Q: What chemical problem does this site on NusB, the transcription antitermination factor from Allobaculum, pose for a nanobody?

A: It mixes greasy side chains with exposed backbone and charged groups, across helices and loops. A binder has to cover the nonpolar parts while supplying partners for any polar groups it takes out of water. All structures and binding changes discussed here are computed from modelled interfaces, not measured.

Q: The target sequence is: MKQTDRKEKKTLADVLPMEPEALQKGIADLPPIIHDAIKDRLDEIPVYIQEALVQRIQLPRRAMIDYKIPFNRHQMRLLALEAVYQHILLDKDIKKCLFDVLCESNQVDGYLYSLTIGTIENEEKYKEMLSDRLRSDWEFDRLSILEQGILLISCQDLFVNAIPKAVVIDEAVTMAKEYCDDSAPKMINGILDNLEDVAD

The starting nanobody, our first reference, is: QVQLVESGGGLVQAGGSLRLSCAASGSIFSINSMGWYRQAPGKERELVAAIILPDDDEYYADSVKGRFTISRDNAKNTVYLQMNSLKPEDTAVYYCAAKTVRRISDYWGQGTQVTVSS

Here is the predicted structure of the unmutated complex.
């Protein structure tokens, strides 16, 4: 999987110690979903993890799971892509793929469940819809596995999760720019933009 | 079937504020997201802001971040767009849209004109 050349993605090693008062104020200013999840459990979360959250340093997946820190929707899309990728690549049950991606946790957010199990339950329908929008000289199975995964997940977001089309396309293009060949973002944008409703 | 009615557009000087409203009726229980789009003459329609139910997760176009706020009144099935620090570039017809499960296409309102004079 191709990594972007964004200069320094900060890690836990980059966390700076904070004075207690600054940390307390920083915790209060976290996004509400994160704050609500941790405000009554701070003594269960190592101080350096609290400091990382306040400094907006992205936590390792293991730490997010161990300390029950919620993933945002973008993070859940990336987890789903990894699970769907493994499913397609390895012909492995999607539930097992998701279990492995979540570091053997069985705590699964409903959105993430939809993007993985739900996507695969609708896989054949989505392939049909997507194939109608490919150029006549292309077939879905000839796309890279990452391109296939991005497109399938995007269909689930559009059709079942009812995410606005512009948002779905922006997220799909972002994933394609980060992980796929230079031609993929434009192709993915074109395919998704041209999707139409099935007859009511 | 969902019907959307926009209101609140008008003429305002640069730096001013407007609040748009979008009232939804009909099969409203199937709505999973609502948003505001705009279209200036000669330009393509673009998403301005969206709110995704039930968590009211918000999305904003980069051009309006920090100036516009989307919000929802659950009791009235109404979505608002508070537009502050308006610029002439914000001049457009603003459309409310709603998205339901199983449809890729949105339901659209008729649009409301916003004109920002310099």

Numbering runs sequentially along each chain, with no antibody scheme, and mutations are always in the binder. Take Arg102Gly+Ile104Leu, in CDR3. Arg102 lies against target Phe159, with a hydrogen bond between their backbones. Ile104 touches target Leu195, and its backbone bonds to Asp197. What happens?

A: The pair is predicted to strengthen binding and becomes the reference. Gly102 keeps the backbone bond, which needs no side chain. Leu104 keeps its own bond and now spreads across target Met129, Leu158, Phe159, Leu195, Glu196 and Asp197. Binder Asn32 also bonds to the target's Asn161 backbone, and binder Val101 meets Val160. Leucine branches farther from the backbone than isoleucine and may fit this largely greasy patch better, though the mutations share the credit.

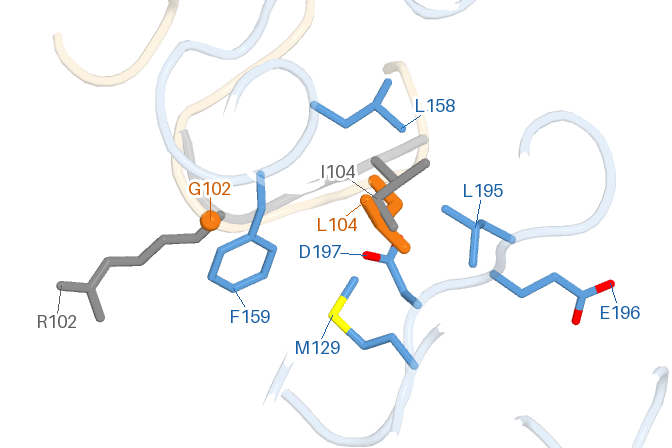
Ile104Leu and Arg102Gly near target Met129, Leu158, Phe159 and Leu195, with old side chains gray, new ones orange and target residues blue. Dashes in these pictures mark polar contacts in a single prediction; the text follows the consensus of the predictions, so the two can differ.

Q: What about Ile52Met+Val101Pro? Ile52, in CDR2, rests on target Ile163 and Pro164, and Val101, in CDR3, on Val160.

A: Predicted binding strengthens, and both are carried forward. Met52 covers the same residues, while Pro101 only grazes target Phe159, Val160 and Ala162. Binder Asp57 gains packing against target Arg73, but Asn32 loses its new bond and binder Ser105 lets go of Asp197. The contacts do not readily explain the gain. Flexible methionine may settle better, or proline may stiffen the loop.

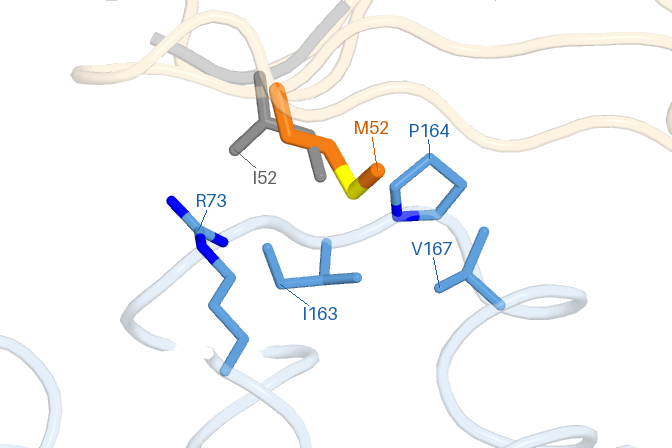
Ile52Met with target Arg73, Ile163, Pro164 and Val167.

Q: And Lys99Arg? In the reference, this CDR3 lysine lies against target Leu158, Ala162 and Ile163.

A: This mutation is predicted to strengthen binding, so it joins the reference. Arg99 hydrogen-bonds to the backbones of Leu158 and Ile163 and still touches Ala162, while Ser105 regains its bonds to Asp197. Arginine keeps the positive charge but spreads its hydrogen-bond donors over a broad, flat group, which probably lets it bridge backbone carbonyls.

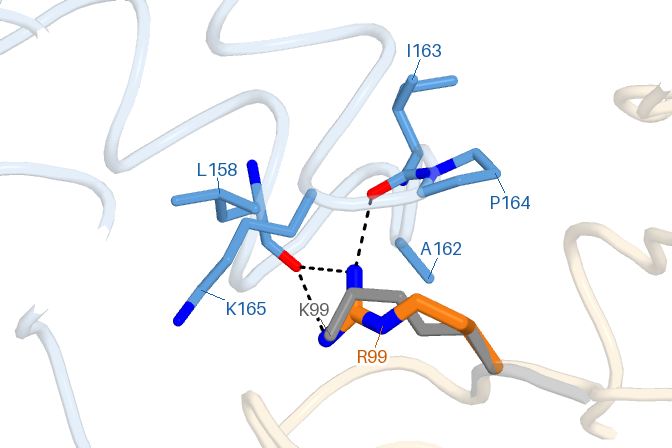
Lys99Arg beside target Leu158, Ala162 and Ile163.

Q: How does Tyr59Leu+Leu104Phe fare? Tyr59, in CDR2, leans on target Val167, and Leu104 occupies the patch around Met129.

A: Binding is predicted to weaken sharply, and the reference stands. No reliable placement emerges, so new contacts cannot be read. A rigid phenyl ring may crowd the patch, or leucine may cover Val167 less well than tyrosine.

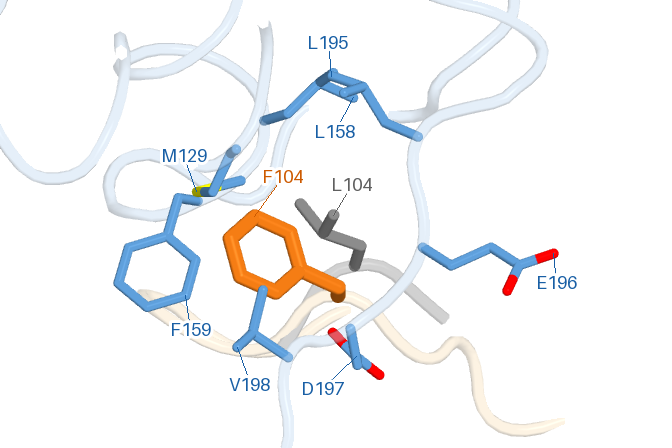
Leu104Phe overlaid on the reference pose, near target Met129, Phe159 and Leu195.

Q: Consider Asp55Asn+Pro101Ile. Asp55, in CDR2, forms a salt bridge with target Arg73 in the reference, and Pro101 merely brushes the target.

A: The model predicts much weaker binding, so neither is kept. Asn55 loses the salt bridge and only skims target Ile33, Met76 and Asp109. Ile101 does pack against Val160, and binder Asn32 against Asn161, without making up the loss. Removing the negative charge is a plausible cause, although losing proline's rigidity could contribute.

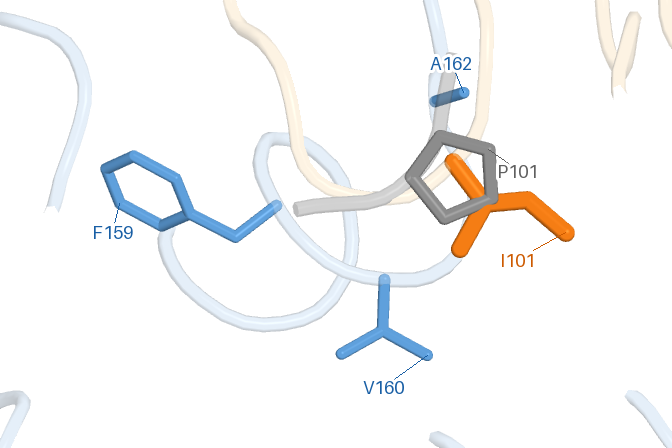
Pro101Ile beside target Phe159, Val160 and Ala162.

Q: What of Gly102Tyr+Leu104Val? Gly102 has its backbone bond to target Phe159, and Leu104 its broad nonpolar contact.

A: A large loss of binding is predicted, with no trustworthy pose, and the design is dropped. Valine may be too short to span the patch, and tyrosine may disturb the close backbone approach at 102.

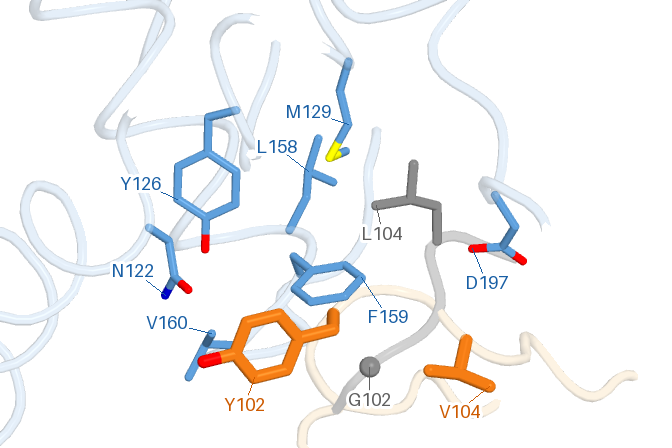
Leu104Val and Gly102Tyr overlaid on the reference pose, near target Tyr126, Met129 and Phe159.

Q: And Tyr59Met+Gly102Ile, where the old residues meet target Val167 and Phe159 respectively?

A: This pair is predicted to weaken binding greatly and is set aside. The model cannot place it with confidence. Isoleucine restricts the backbone far more than glycine, which might strain the loop, but the missing ring at 59 could matter too.

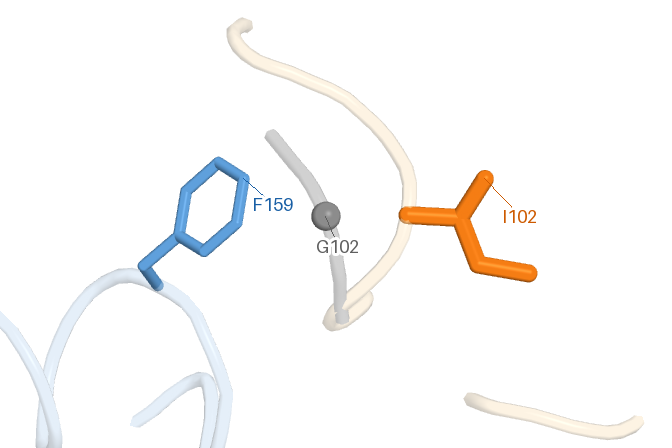
Gly102Ile overlaid on the reference pose, beside target Phe159.

Q: Take Asp55Gly+Arg99Phe. Asp55 pairs with target Arg73, and Arg99 bonds to the target backbone at Leu158 and Ile163.

A: Predicted binding falls steeply, no dependable pose remains, and the reference holds. Glycine cannot form the salt bridge and phenylalanine's side chain cannot donate hydrogen bonds, so either could be responsible.

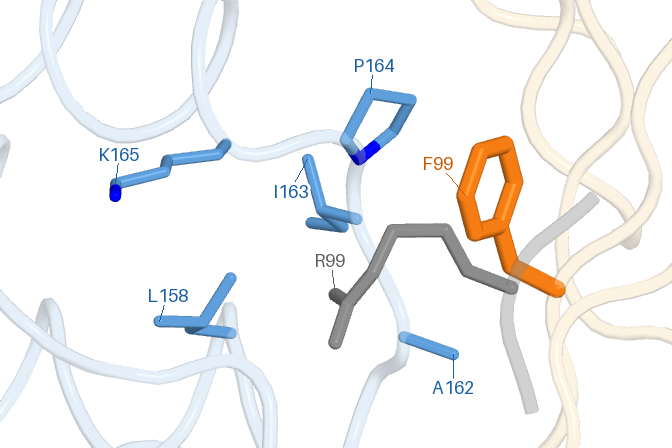
Arg99Phe with target Leu158, Ala162 and Ile163.

Q: How about Ser33Gln+Asp55His? Ser33, in CDR1, bonds to the backbone of target Ala162 and touches Pro164, while Asp55 has its salt bridge.

A: The prediction is for far weaker binding, without a settled pose, so both are discarded. Glutamine may be too long for a bond that serine makes at close range, and histidine offers Arg73 no negative charge.

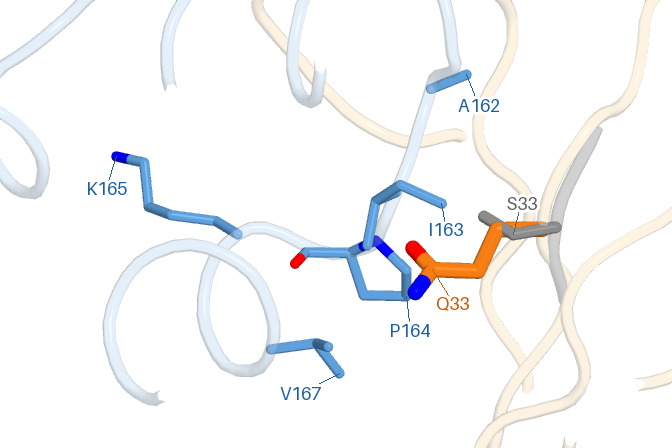
Ser33Gln overlaid on the reference pose, near target Ala162, Ile163 and Pro164.

Q: What happens with Arg103Tyr+Leu104Trp? Arg103 began in a salt bridge with target Asp197 but now only grazes it, Leu158 and Phe159. Leu104 sits in its patch.

A: Together they are predicted to weaken binding severely and are not retained. The pose is too uncertain to interpret. Tryptophan may overfill leucine's space, and removing a positive charge near the target's acidic loop may also hurt.

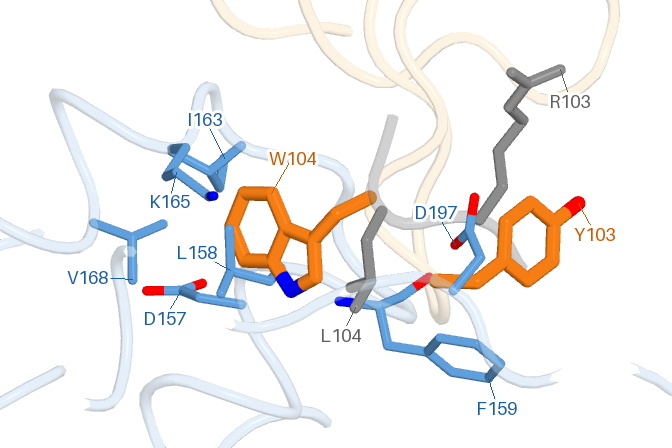
Leu104Trp and Arg103Tyr overlaid on the reference pose, near target Leu158, Phe159 and Asp197.

Q: And Glu58Thr+Thr100Val? Glu58, in CDR2, has no lasting target contact, and Thr100, in CDR3, lightly touches target Ala162.

A: Predicted binding is essentially unchanged, and the reference stays. Thr58 remains out of steady contact, and Val100 touches Ala162 just as lightly, suggesting that both positions are peripheral. Binder Leu104 and Ser105 lose their hydrogen bonds to Asp197, so those bonds may be dispensable.

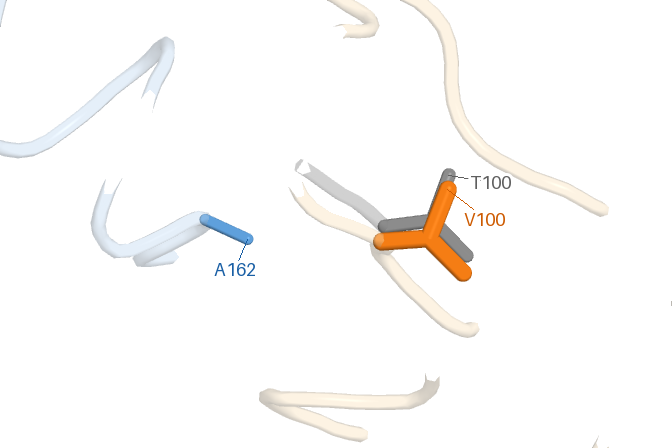
Thr100Val beside target Ala162.

Q: Consider Gly102Leu+Leu104Ala, replacing the glycine bonded to target Phe159 and the leucine reaching from Met129 to Leu195.

A: Here the model expects binding to weaken drastically and finds no convincing pose, so the pair is rejected. Alanine would leave much of the patch uncovered, and a leucine at 102 apparently cannot stand in for it.

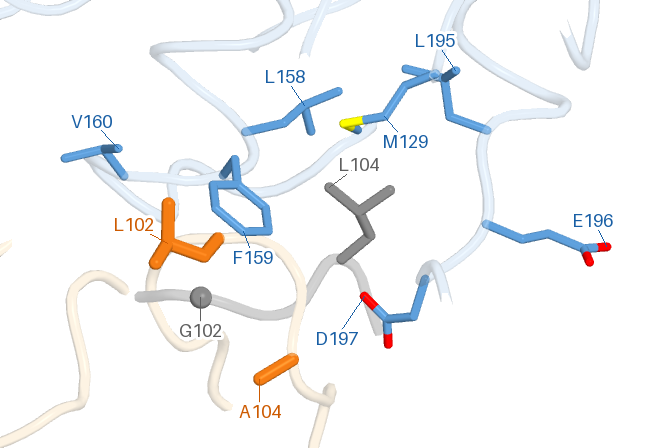
Leu104Ala and Gly102Leu overlaid on the reference pose, near target Met129, Phe159 and Leu195.

Q: What about Met52Phe+Leu104Ile? Met52 covers target Ile163 and Pro164, and position 104 would trade its broadly packed leucine for the starting residue.

A: The reference remains, as this design is predicted to bind far more weakly. Its placement is unresolved. Isoleucine had a pose in the starting design, albeit with narrower contact, so the ring at 52 is suspect, but neither mutation is isolated.

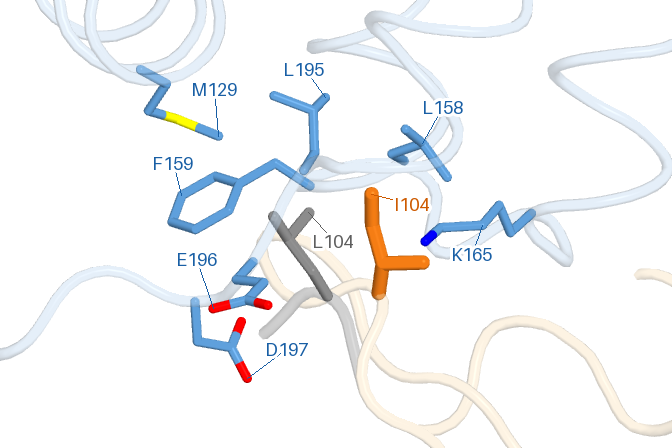
Leu104Ile overlaid on the reference pose, near target Met129, Leu158 and Leu195.

Q: And Asn32Val+Gly102Ile? Asn32, in CDR1, rests against target Ala162, and Gly102 bonds to Phe159.

A: Binding weakens greatly in the prediction, with no credible pose, and neither mutation stays. Ile102 has now fared badly with different partners, which points toward it without clearing Val32. The starting arginine did make the backbone bond, so the trouble may be branched or ring-shaped side chains rather than size alone.

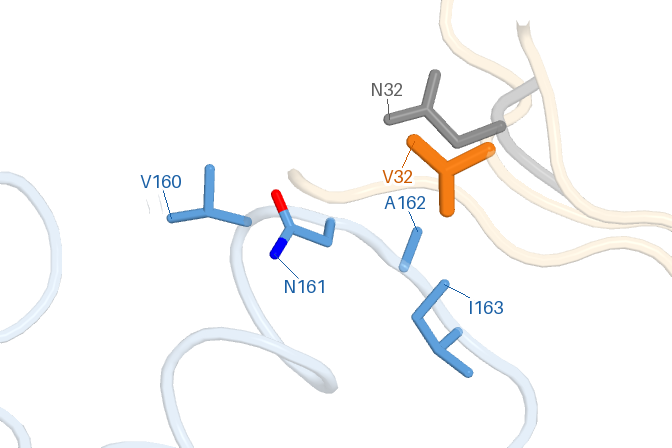
Asn32Val overlaid on the reference pose, near target Asn161, Ala162 and Ile163.

Q: How does Tyr59His+Leu104Pro do? Tyr59 contacts target Val167, and Leu104 combines its packing with a backbone bond to Asp197.

A: It is predicted to weaken binding, though less drastically, and is not adopted. His59 keeps Val167 and adds packing and a hydrogen bond with target Asp170. Pro104, which has no backbone NH, loses its bond and touches only Asp197, and Ser105's bonds go too. The lost nonpolar cover probably outweighs anything histidine adds.

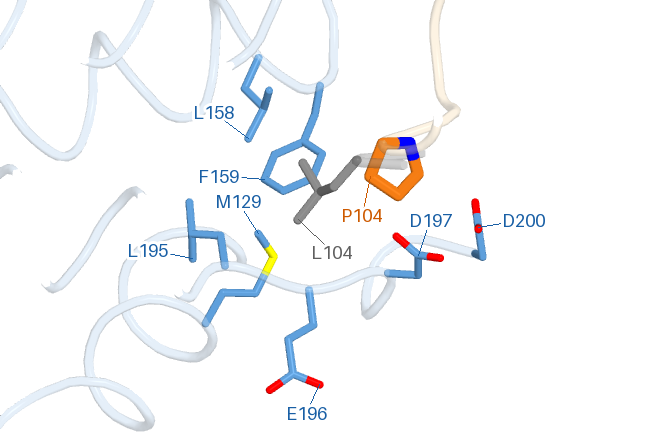
Leu104Pro with target Met129, Phe159, Leu195 and Asp197.

Q: And Arg99Val, at the residue that bonds to the backbones of target Leu158 and Ile163?

A: By itself it is predicted to weaken binding sharply, leaving no reliable pose, so arginine stays. Valine presumably can neither reach nor satisfy those carbonyls. That fits the whole series here: lysine serves, arginine does better, and both designs with a nonpolar residue fare poorly.

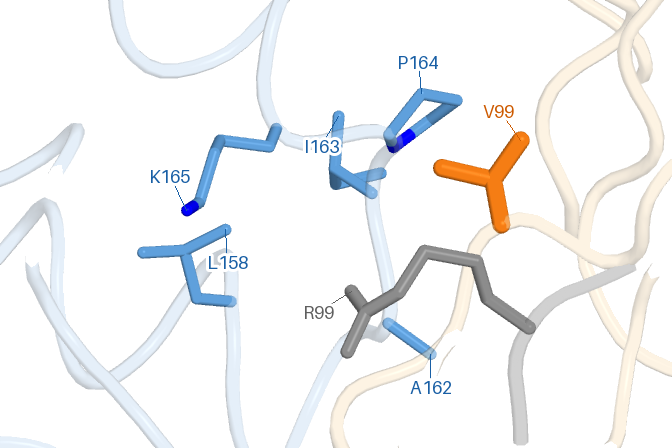
Arg99Val overlaid on the reference pose, near target Leu158, Ala162 and Ile163.

Q: Which design is best overall?

A: The one carrying Ile52Met+Lys99Arg+Val101Pro+Arg102Gly+Ile104Leu. It is predicted to bind far more strongly than the start, with moderate confidence in the modelled interface.

Its sequence is: QVQLVESGGGLVQAGGSLRLSCAASGSIFSINSMGWYRQAPGKERELVAAIMLPDDDEYYADSVKGRFTISRDNAKNTVYLQMNSLKPEDTAVYYCAARTPGRLSDYWGQGTQVTVSS

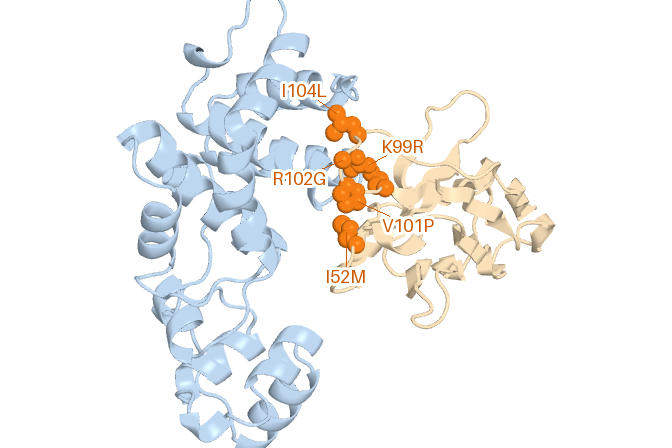
The final complex, with the target pale blue, the binder pale orange and side chains that differ from the start as orange spheres.

Q: What does this target want from a binder?

A: The predictions favor a long, positive hydrogen-bond donor at binder position 99, preferably arginine, facing the target backbone at Leu158 and Ile163. That is the only preference shown by single mutations, and the rest are inferred from pairs and contacts. They favor leucine at 104 for the target's Met129, Leu158, Phe159 and Leu195 patch, with glycine at 102 bonding to the Phe159 backbone and proline beside it at 101.

Elsewhere, the modelled interface rests on acidic binder residues 55 and 57 facing target Arg73, methionine at 52 over Ile163 and Pro164, a small serine at 33 by Ala162, and tyrosine at 59 on Val167. Positions 58 and 100 appear tolerant. The predictions argue against nonpolar residues at 99, losing the charge at 55, branched or aromatic side chains at 102, and anything bulkier or shorter than leucine at 104.